What makes a binder fit this acyl carrier protein: worked problems

The target is a putative acyl carrier protein from Terriglobia; the sequence may be one domain of a longer protein.

Target sequence: MNTVNQEHILTDVLNLLKDLSRDWEYSGEITPDTLIFADLGFESIDAVILASFVQKHYGRPFPFPQLLAEIGQRDTKDLRISELVGFIHQHLNGAAAAGAHS

Starting binder sequence: PSEKEMEKKIVKFIKLFYKKLTPELKILFIAALKDLFLQYKSIKNKSKRRKFLRRILKKFLRHGKVFMRKDYGIN

Predicted starting complex, target first:
Amino acid sequence: MNTVNQEHILTDVLNLLKDLSRDWEYSGEITPDTLIFADLGFESIDAVILASFVQKHYGRPFPFPQLLAEIGQRDTKDLRISELVGFIHQHLNGAAAAGAHS
Amino acid sequence: PSEKEMEKKIVKFIKLFYKKLTPELKILFIAALKDLFLQYKSIKNKSKRRKFLRRILKKFLRHGKVFMRKDYGIN
């Protein structure tokens, strides 16, 4: 059974985000508390590309449309890197169990 | 590069990325593209329109580099 811990997933996500944002204007440190849209300057198109790379990296689909819909209902329409990591972890390790939520 | 040249390069990247997306992500990609296109069409100032295209092309060039590395499994 392929159980992937959150620290490994965090490392994967941080590396991918650094690659995707390397030439962008964001100069701050990228940490688990960093906001993907407000801090990193991702737009909707960038988020879709990120989702694609996550699915390719782990070799399976994730319910990203549901995640984006949940984010859109928030008062602050954004996502911390730690929340993305938790989303990935949940769907890698608990996909067959209970109904997931953010 | 002219606006037309930048638009052509952006369209090439869009086609490349779209082919590799899963069906659910293709739907999200199209919605994001429609929003991006509407933003572009709403810009009346020619200099600001060129800056908008340069910004988008720069993002897509970066995405393309990462995509090629992940697609090949090499640097």

Every structure and every verdict on binding below comes from computation; nothing here has been measured at the bench.

Problem: The first round makes two substitutions near the end of the binder's helix 3, K70N + D71Q. In the starting design, K70 lies along the target's K56, and D71 only grazes that same lysine. Say we engineer K70N + D71Q into the binder. Is the prediction a gain, a loss, or no real change in binding?

Solution: No real change is predicted, so the starting design remains the current lead. N70 now makes only slight contact with the target's L16 and F53, and Q71 still just grazes K56. A likely reason is that the original pair contributes little: K70 is a positive residue beside another positive residue, so replacing it gives up no attraction between opposite charges.

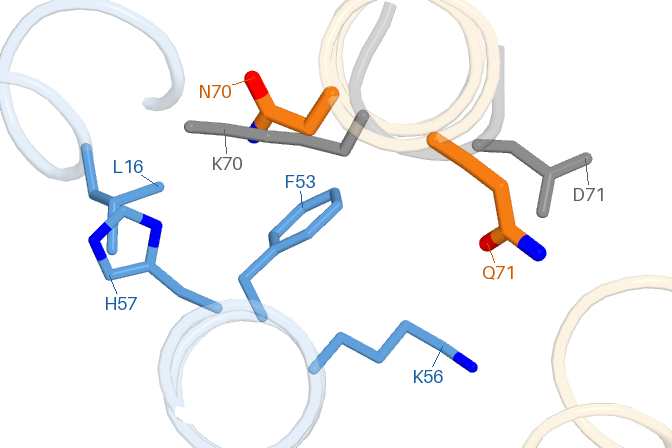
Close-up of K70N + D71Q, with the old side chains in gray, the new ones in orange and the target's L16, F53, K56 and H57 in blue. The close-ups each come from a single predicted structure, whose polar contacts are dashed; the discussion ignores those that don't recur across predictions.

Problem: The next round makes one substitution in helix 3, F67H. The binder's F67 rests its ring against the target's F53. Is the F67H variant likely to gain or lose predicted affinity for the target?

Solution: Likely neither; predicted affinity holds, and the lead is unchanged. H67 keeps the contact with F53, and elsewhere the binder's K59 comes to lie against the target's E43. Histidine is smaller and more polar than phenylalanine but still aromatic, which may be why the contact survives.

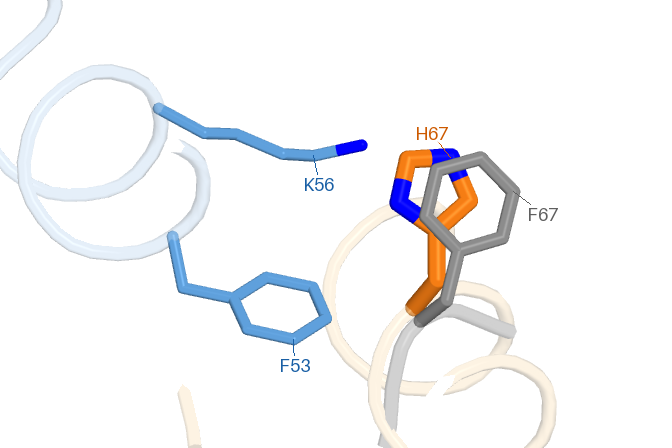
Close-up of F67H, with the target's F53 and K56.

Problem: This round joins a substitution in helix 2 to one in helix 3, E24D + V66I. The binder's E24 sits against the target's P65, while V66 nestles among D19, L20 and F53. Does the binder bind the target better, by prediction, with E24D + V66I?

Solution: No, about the same, and the pair is not carried forward. D24 still reaches P65, and I66 touches the same three target residues as V66 did. The binder's K70 loses its contact with K56. Both substitutions are conservative, one keeping the negative charge and the other the nonpolar character, which probably explains the small effect.

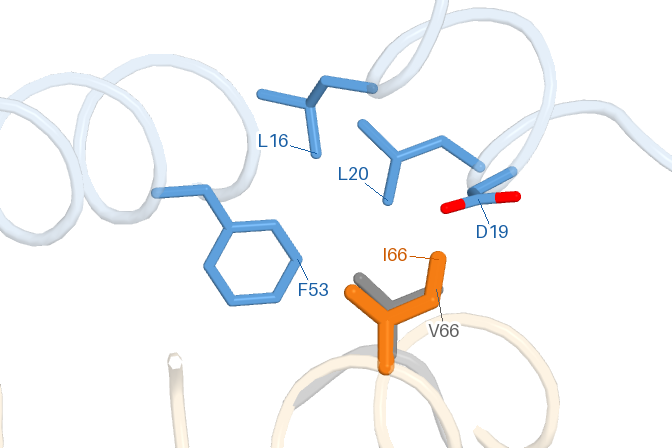
Close-up of V66I, with the target's L16, D19, L20 and F53.

Problem: H63Y changes a residue in the middle of the binder's helix 3. H63 touches the target's L20, W24, D46 and I49, and it also hydrogen-bonds to D46. Does H63Y compromise the predicted recognition of the target?

Solution: No, recognition is predicted to improve, and H63Y enters the current lead. Y63 keeps the hydrogen bond to D46 and its packing against L20, D46 and I49, but gives up W24. Three contacts elsewhere also go: K59 with W24, F60 with I45, and K70 with K56. The gain therefore doesn't come from a longer list of contacts. One plausible reason is that tyrosine offers a larger aromatic surface to L20 and I49 while keeping a polar group for D46.

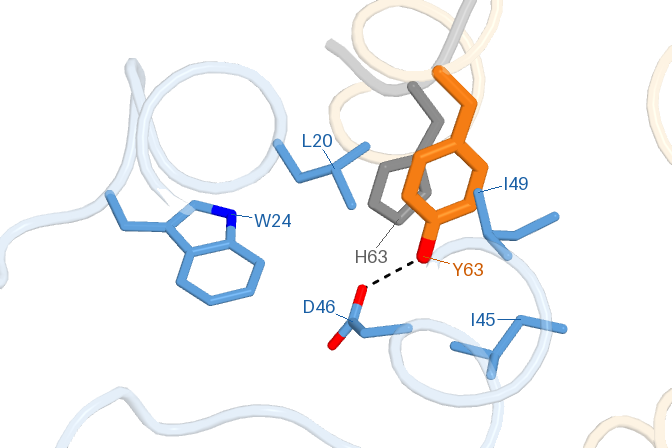
Close-up of H63Y, with the target's L20, W24, I45, D46 and I49.

Problem: With Y63 in place, the next round makes two substitutions in helix 3, V66I + K70F. V66 now touches the target's D19 and F53, and K70 merely grazes D19. If V66I + K70F were the only difference from the current lead, would predicted binding remain the same?

Solution: No, it would increase, and both substitutions join the lead. I66 touches D19, L20 and F53, while F70 lies against L16, F53, K56 and H57. Elsewhere, L28 gains V48 and F67 gains I49, though L36 loses I45. The likely reason is added nonpolar surface, most visibly at position 70, where a lysine with almost no contact becomes a phenylalanine with four. The two arrive together, so neither can claim the gain alone.

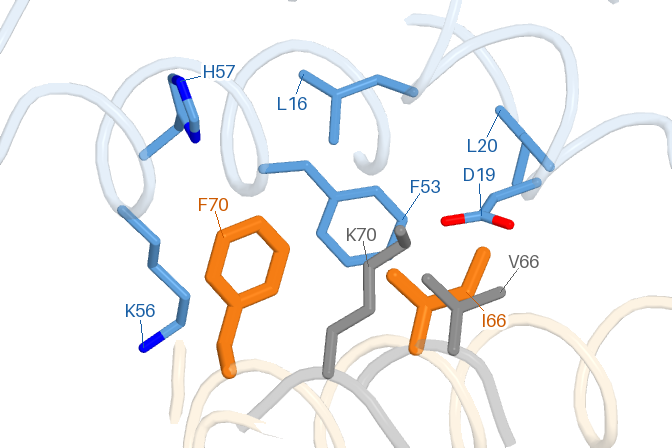
Close-up of V66I + K70F, the old binder laid onto the new pose, with the target's L16, D19, L20, F53, K56 and H57.

Problem: K59Y replaces a lysine in helix 3. The binder's K59 forms salt bridges with the target's E43 and D46 and also lies against D46. Say we engineer K59Y into the binder. Is a gain, a loss, or no real change predicted?

Solution: A loss, and a large one; the lead stays as it was. Y59 only grazes D46. The binder's R62 also loses its salt bridge with D23, and L28 and F67 lose their contacts with V48 and I49. F17 gains I49 and D71 gains a salt bridge with K56, but these don't rescue the prediction. Tyrosine carries no positive charge to pair with the two acids, which is the probable cause.

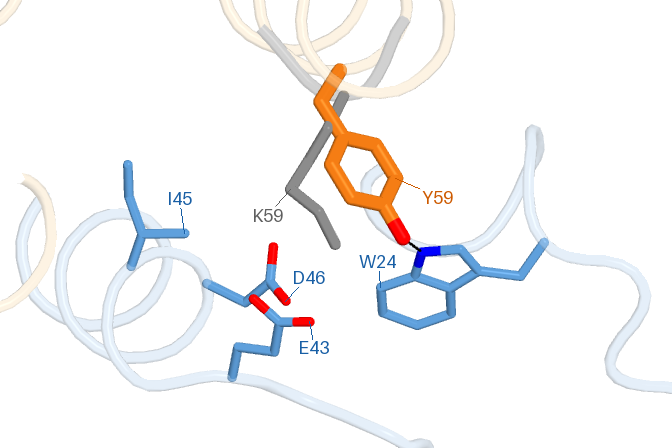
Close-up of K59Y, with the target's W24, E43, I45 and D46.

Problem: L25H + Y63W alters helix 2 and helix 3 at once. The binder's L25 sits against the target's A51, S52 and Q55. Y63 touches L20, D46 and I49, and hydrogen-bonds to D46, including its backbone. Is this variant likely to gain or lose predicted affinity?

Solution: Likely to lose affinity, by a wide margin, so neither substitution is kept. H25 holds A51 and Q55 and adds a hydrogen bond to Q55, but drops S52. W63 still hydrogen-bonds to D46 and reaches F42 and L50, yet it loses the bond to the D46 backbone. The contacts of R62 with R22, I66 with D19 and F70 with L16 also vanish. Tryptophan's bulk may disturb these neighbors, but the round can't say which substitution does the harm.

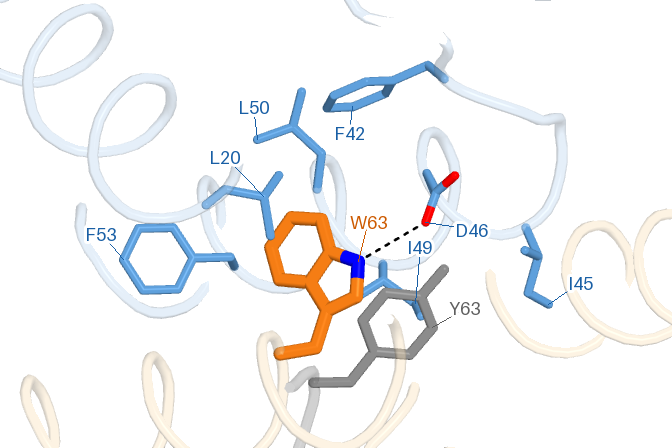
Close-up of Y63W, with the target's L20, F42, I45, D46, I49, L50 and F53.

Problem: I66W puts a much larger side chain into helix 3. The binder's I66 touches the target's D19, L20 and F53. Does the binder bind the target better, by prediction, with I66W?

Solution: No, worse, and I66 stays in the lead. W66 touches L20, I49 and F53 and hydrogen-bonds to the backbone of L20, but D19 is lost. L36 and Y63 both gain I45, while L28 loses V48 and R62 loses its salt bridge with D23. The new side chain is nonpolar and well supplied with contacts, so size is the likelier problem: it may fit only by shifting its surroundings.

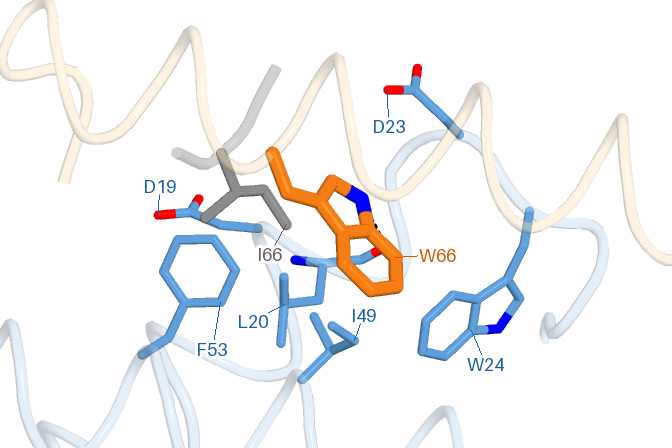
Close-up of I66W, with the target's D19, L20, D23, W24, I49 and F53.

Problem: F60L + F70W changes two aromatic residues in helix 3. The binder's F60 grazes the target's I45, and F70 lies against L16, F53, K56 and H57. Does the pair compromise predicted recognition?

Solution: Yes, recognition is predicted to be compromised, and the lead is unchanged. L60 has no steady contact with the target. W70 keeps L16, F53 and H57 but loses K56. Elsewhere L28, L33 and R62 lose V48, I45 and L20 in turn, against gains of I45 by L36 and a salt bridge to K56 by D71. Tryptophan's extra size may suit position 70 less well, but the blame can't be divided between the two.

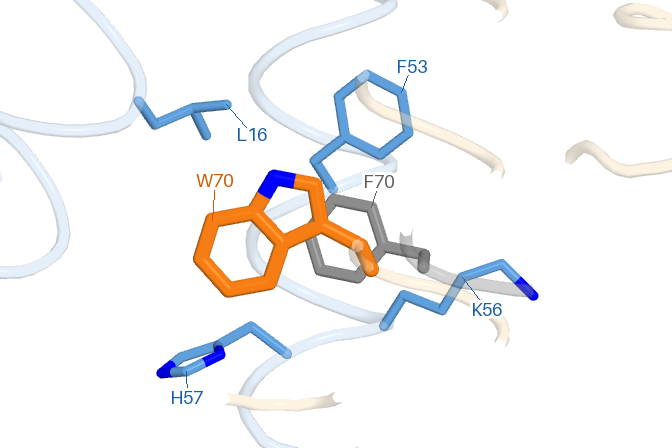
Close-up of F70W, with the target's L16, F53, K56 and H57.

Problem: L25M + I66V keeps both positions nonpolar. The binder's L25, in helix 2, touches the target's A51, S52 and Q55; I66, in helix 3, touches D19, L20 and F53. If this pair were the only difference from the current lead, would predicted binding remain the same?

Solution: No, it would decrease, so both original residues stay. M25 touches A51 and P65 but not S52 or Q55, and V66 is left with F53 alone. R62 loses L20 as well. Valine is smaller than isoleucine, which probably explains its shorter reach, but how much of the loss belongs to each substitution is unknown.

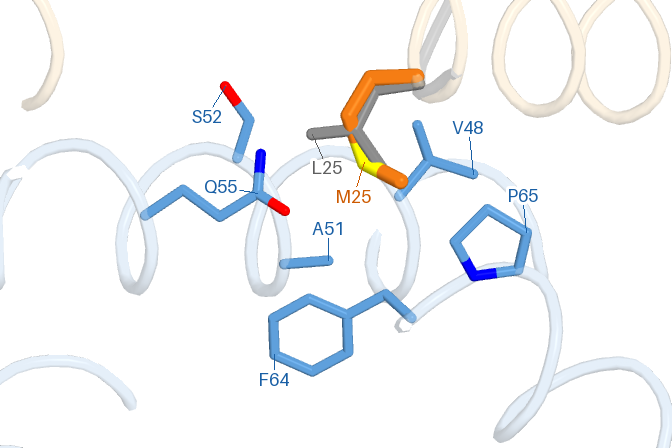
Close-up of L25M, with the target's V48, A51, S52, Q55, F64 and P65.

Problem: L36I is a subtle swap in helix 2. The binder's L36 only grazes the target's E43. Say we engineer L36I into the binder. Is a gain, a loss, or no real change predicted?

Solution: No real change, and the lead keeps L36. I36 now lies against I45, but L33 loses that same residue and L28 loses L68. Leucine and isoleucine match in size and polarity, so a near-even trade of contacts is a reasonable explanation.

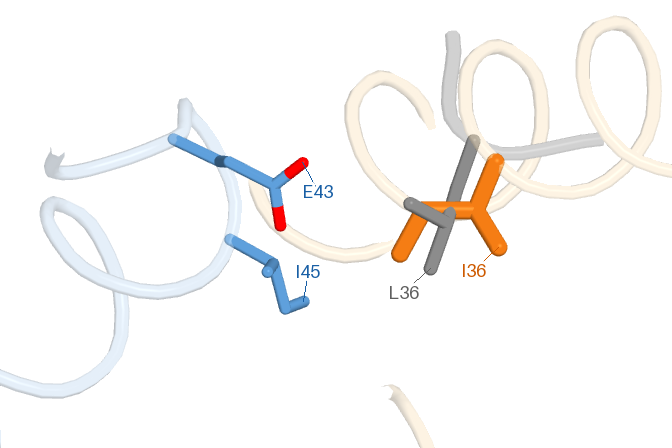
Close-up of L36I, with the target's E43 and I45.

Problem: K58Q removes a positive charge from helix 3. The binder's K58 lies against the target's D23. Is this variant likely to gain or lose predicted affinity?

Solution: Likely neither; predicted affinity holds, and the lead is unchanged. Q58 has no steady contact with the target, so the touch on D23 seems to be worth little. K58 makes no salt bridge there, whereas the nearby R62 does, which may be why its charge can be spared.

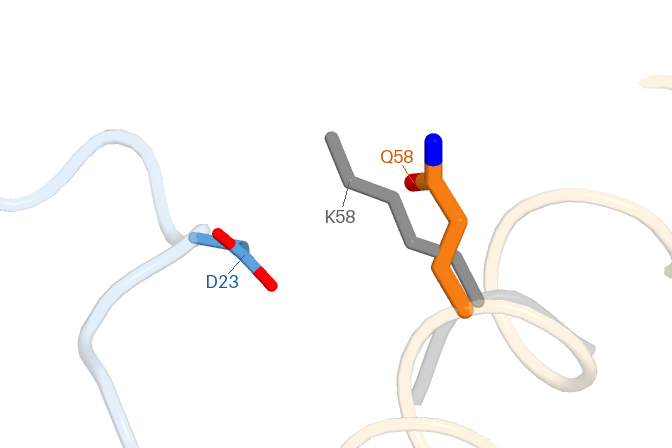
Close-up of K58Q, with the target's D23.

Problem: K59G + R69I removes two positive charges from helix 3. The binder's K59 forms salt bridges with the target's E43 and D46; R69 forms one with D19 but also sits near the like-charged R22. Does the binder bind better, by prediction, with this pair?

Solution: No, far worse, and the pair is dropped. Neither G59 nor I69 has a steady contact with the target. R62 no longer touches R22, and F67 loses K56, while F17 gains I49. The loss of charge opposite E43 and D46 is a likely contributor, in line with K59Y, though this round alone doesn't separate the two substitutions.

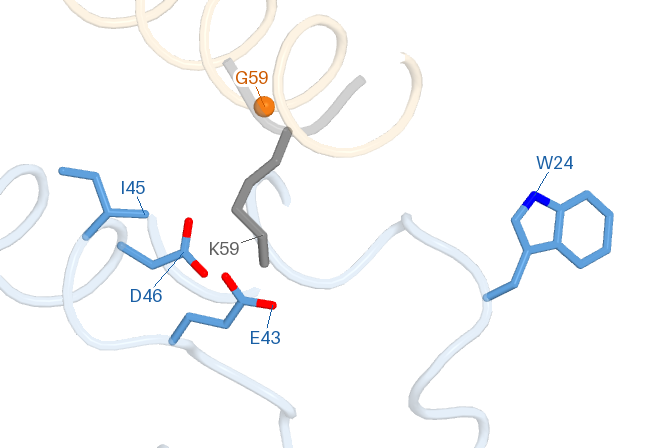
Close-up of K59G, with the target's W24, E43, I45 and D46.

Problem: F29R places a charged residue in the middle of helix 2. The binder's F29 sits against the target's I45 and V48. Does F29R compromise predicted recognition of the target?

Solution: Yes, severely, and F29 stays. R29 only grazes V48. L28, L33 and F67 lose V48, I45 and I49 respectively; L36 picks up I45, and D71 forms a salt bridge with K56. The probable reason is a charged side chain facing nonpolar residues, with no acid in contact to pair with it.

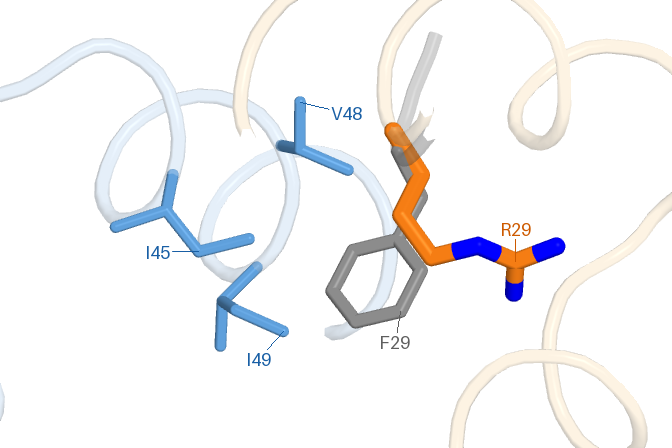
Close-up of F29R, with the target's I45, V48 and I49.

Problem: R69Y tests position 69 by itself. The binder's R69, in helix 3, has a salt bridge with the target's D19 and the like charge of R22 close by. If R69Y were the only difference from the current lead, would predicted binding remain the same?

Solution: Yes, it would remain about the same, and R69 is retained. Y69 has no steady contact with the target, while L36 gains I45 and D71 gains a salt bridge with K56. Attraction to D19 and repulsion from R22 may roughly cancel, leaving little to lose. This also makes K59G the likelier source of most of the harm in K59G + R69I, although isoleucine itself isn't tested alone.

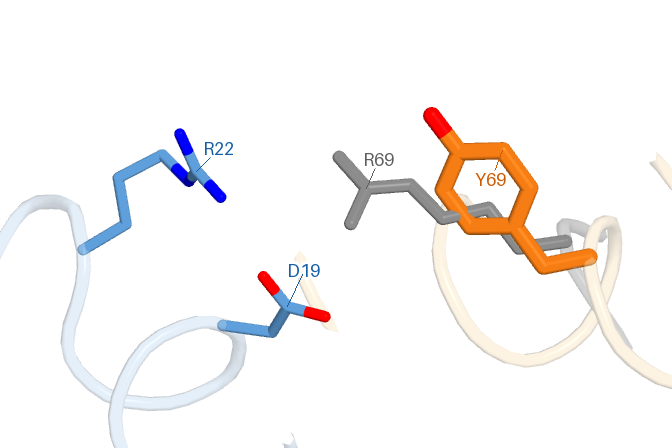
Close-up of R69Y, with the target's D19 and R22.

Problem: I66R returns to position 66 in helix 3 with a positive charge. The binder's I66 touches the target's D19, L20 and F53. Say we engineer I66R into the binder. Is a gain, a loss, or no real change predicted?

Solution: A loss, so I66 stays in the lead. R66 forms a salt bridge with D19 and still touches D19 and F53, but contact with L20 is gone. The new charge pairing apparently doesn't repay the cost of putting a charged side chain where a nonpolar one had met L20 and F53.

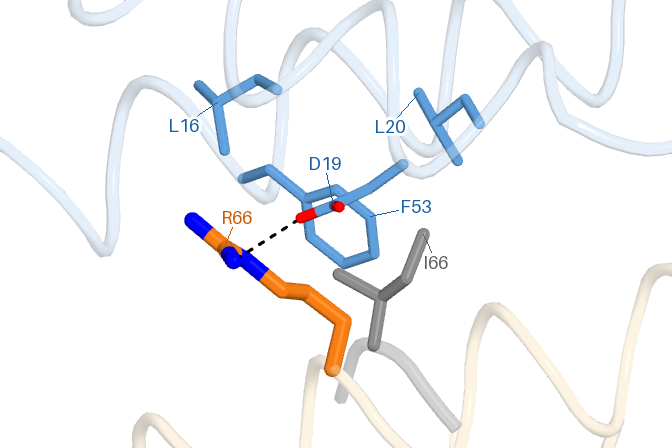
Close-up of I66R, with the target's L16, D19, L20 and F53.

Problem: Y63I removes the aromatic ring and the polar group from position 63 in helix 3. The binder's Y63 touches the target's L20, D46 and I49 and hydrogen-bonds to D46, including its backbone. Is this variant likely to gain or lose predicted affinity?

Solution: Likely to lose affinity, and by a large amount; Y63 is kept. I63 touches I49 and F53 but loses L20, D46 and both hydrogen bonds. F67 also loses I49, while F17 gains it and D71 forms a salt bridge with K56. Isoleucine can't hydrogen-bond through its side chain, which is the plainest explanation.

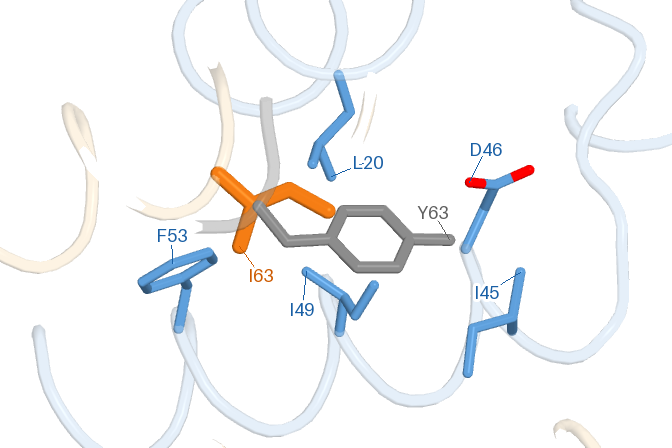
Close-up of Y63I, with the target's L20, I45, D46, I49 and F53.

The overall best design is the start carrying H63Y + V66I + K70F. It is predicted to bind far better than the start, with a confidently modelled interface.

Final binder sequence: PSEKEMEKKIVKFIKLFYKKLTPELKILFIAALKDLFLQYKSIKNKSKRRKFLRRILKKFLRYGKIFMRFDYGIN

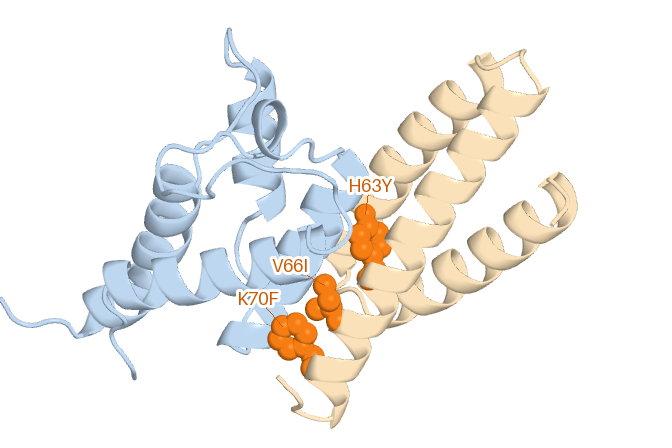
The whole final complex, with the target in pale blue, the binder in pale orange and the side chains that differ from the start as orange spheres.

What does this target want from a binder? The predictions favor a nonpolar face with a few well-placed polar groups. In helix 2, position 29 needs a nonpolar side chain against the target's I45 and V48, and arginine there is to be avoided. Leucine at 25 looks sound, though its replacements were tried only alongside other substitutions.

In helix 3, position 59 calls for a positive charge facing E43 and D46. Position 63 favors tyrosine, which joins aromatic surface to a hydrogen bond with D46; isoleucine is to be avoided, and tryptophan is doubtful. Position 66 favors isoleucine: tryptophan and arginine are both predicted to weaken binding, and valine is suspect, since it came with L25M. At position 70, phenylalanine is favored beside L16, F53, K56 and H57, though its benefit was seen only together with V66I.

Positions 36, 58 and 69 appear tolerant of the changes tried, which makes them reasonable places to vary. A new contact is not a gain in itself: the added salt bridge of I66R and the added hydrogen bond of I66W both came with weaker predicted binding.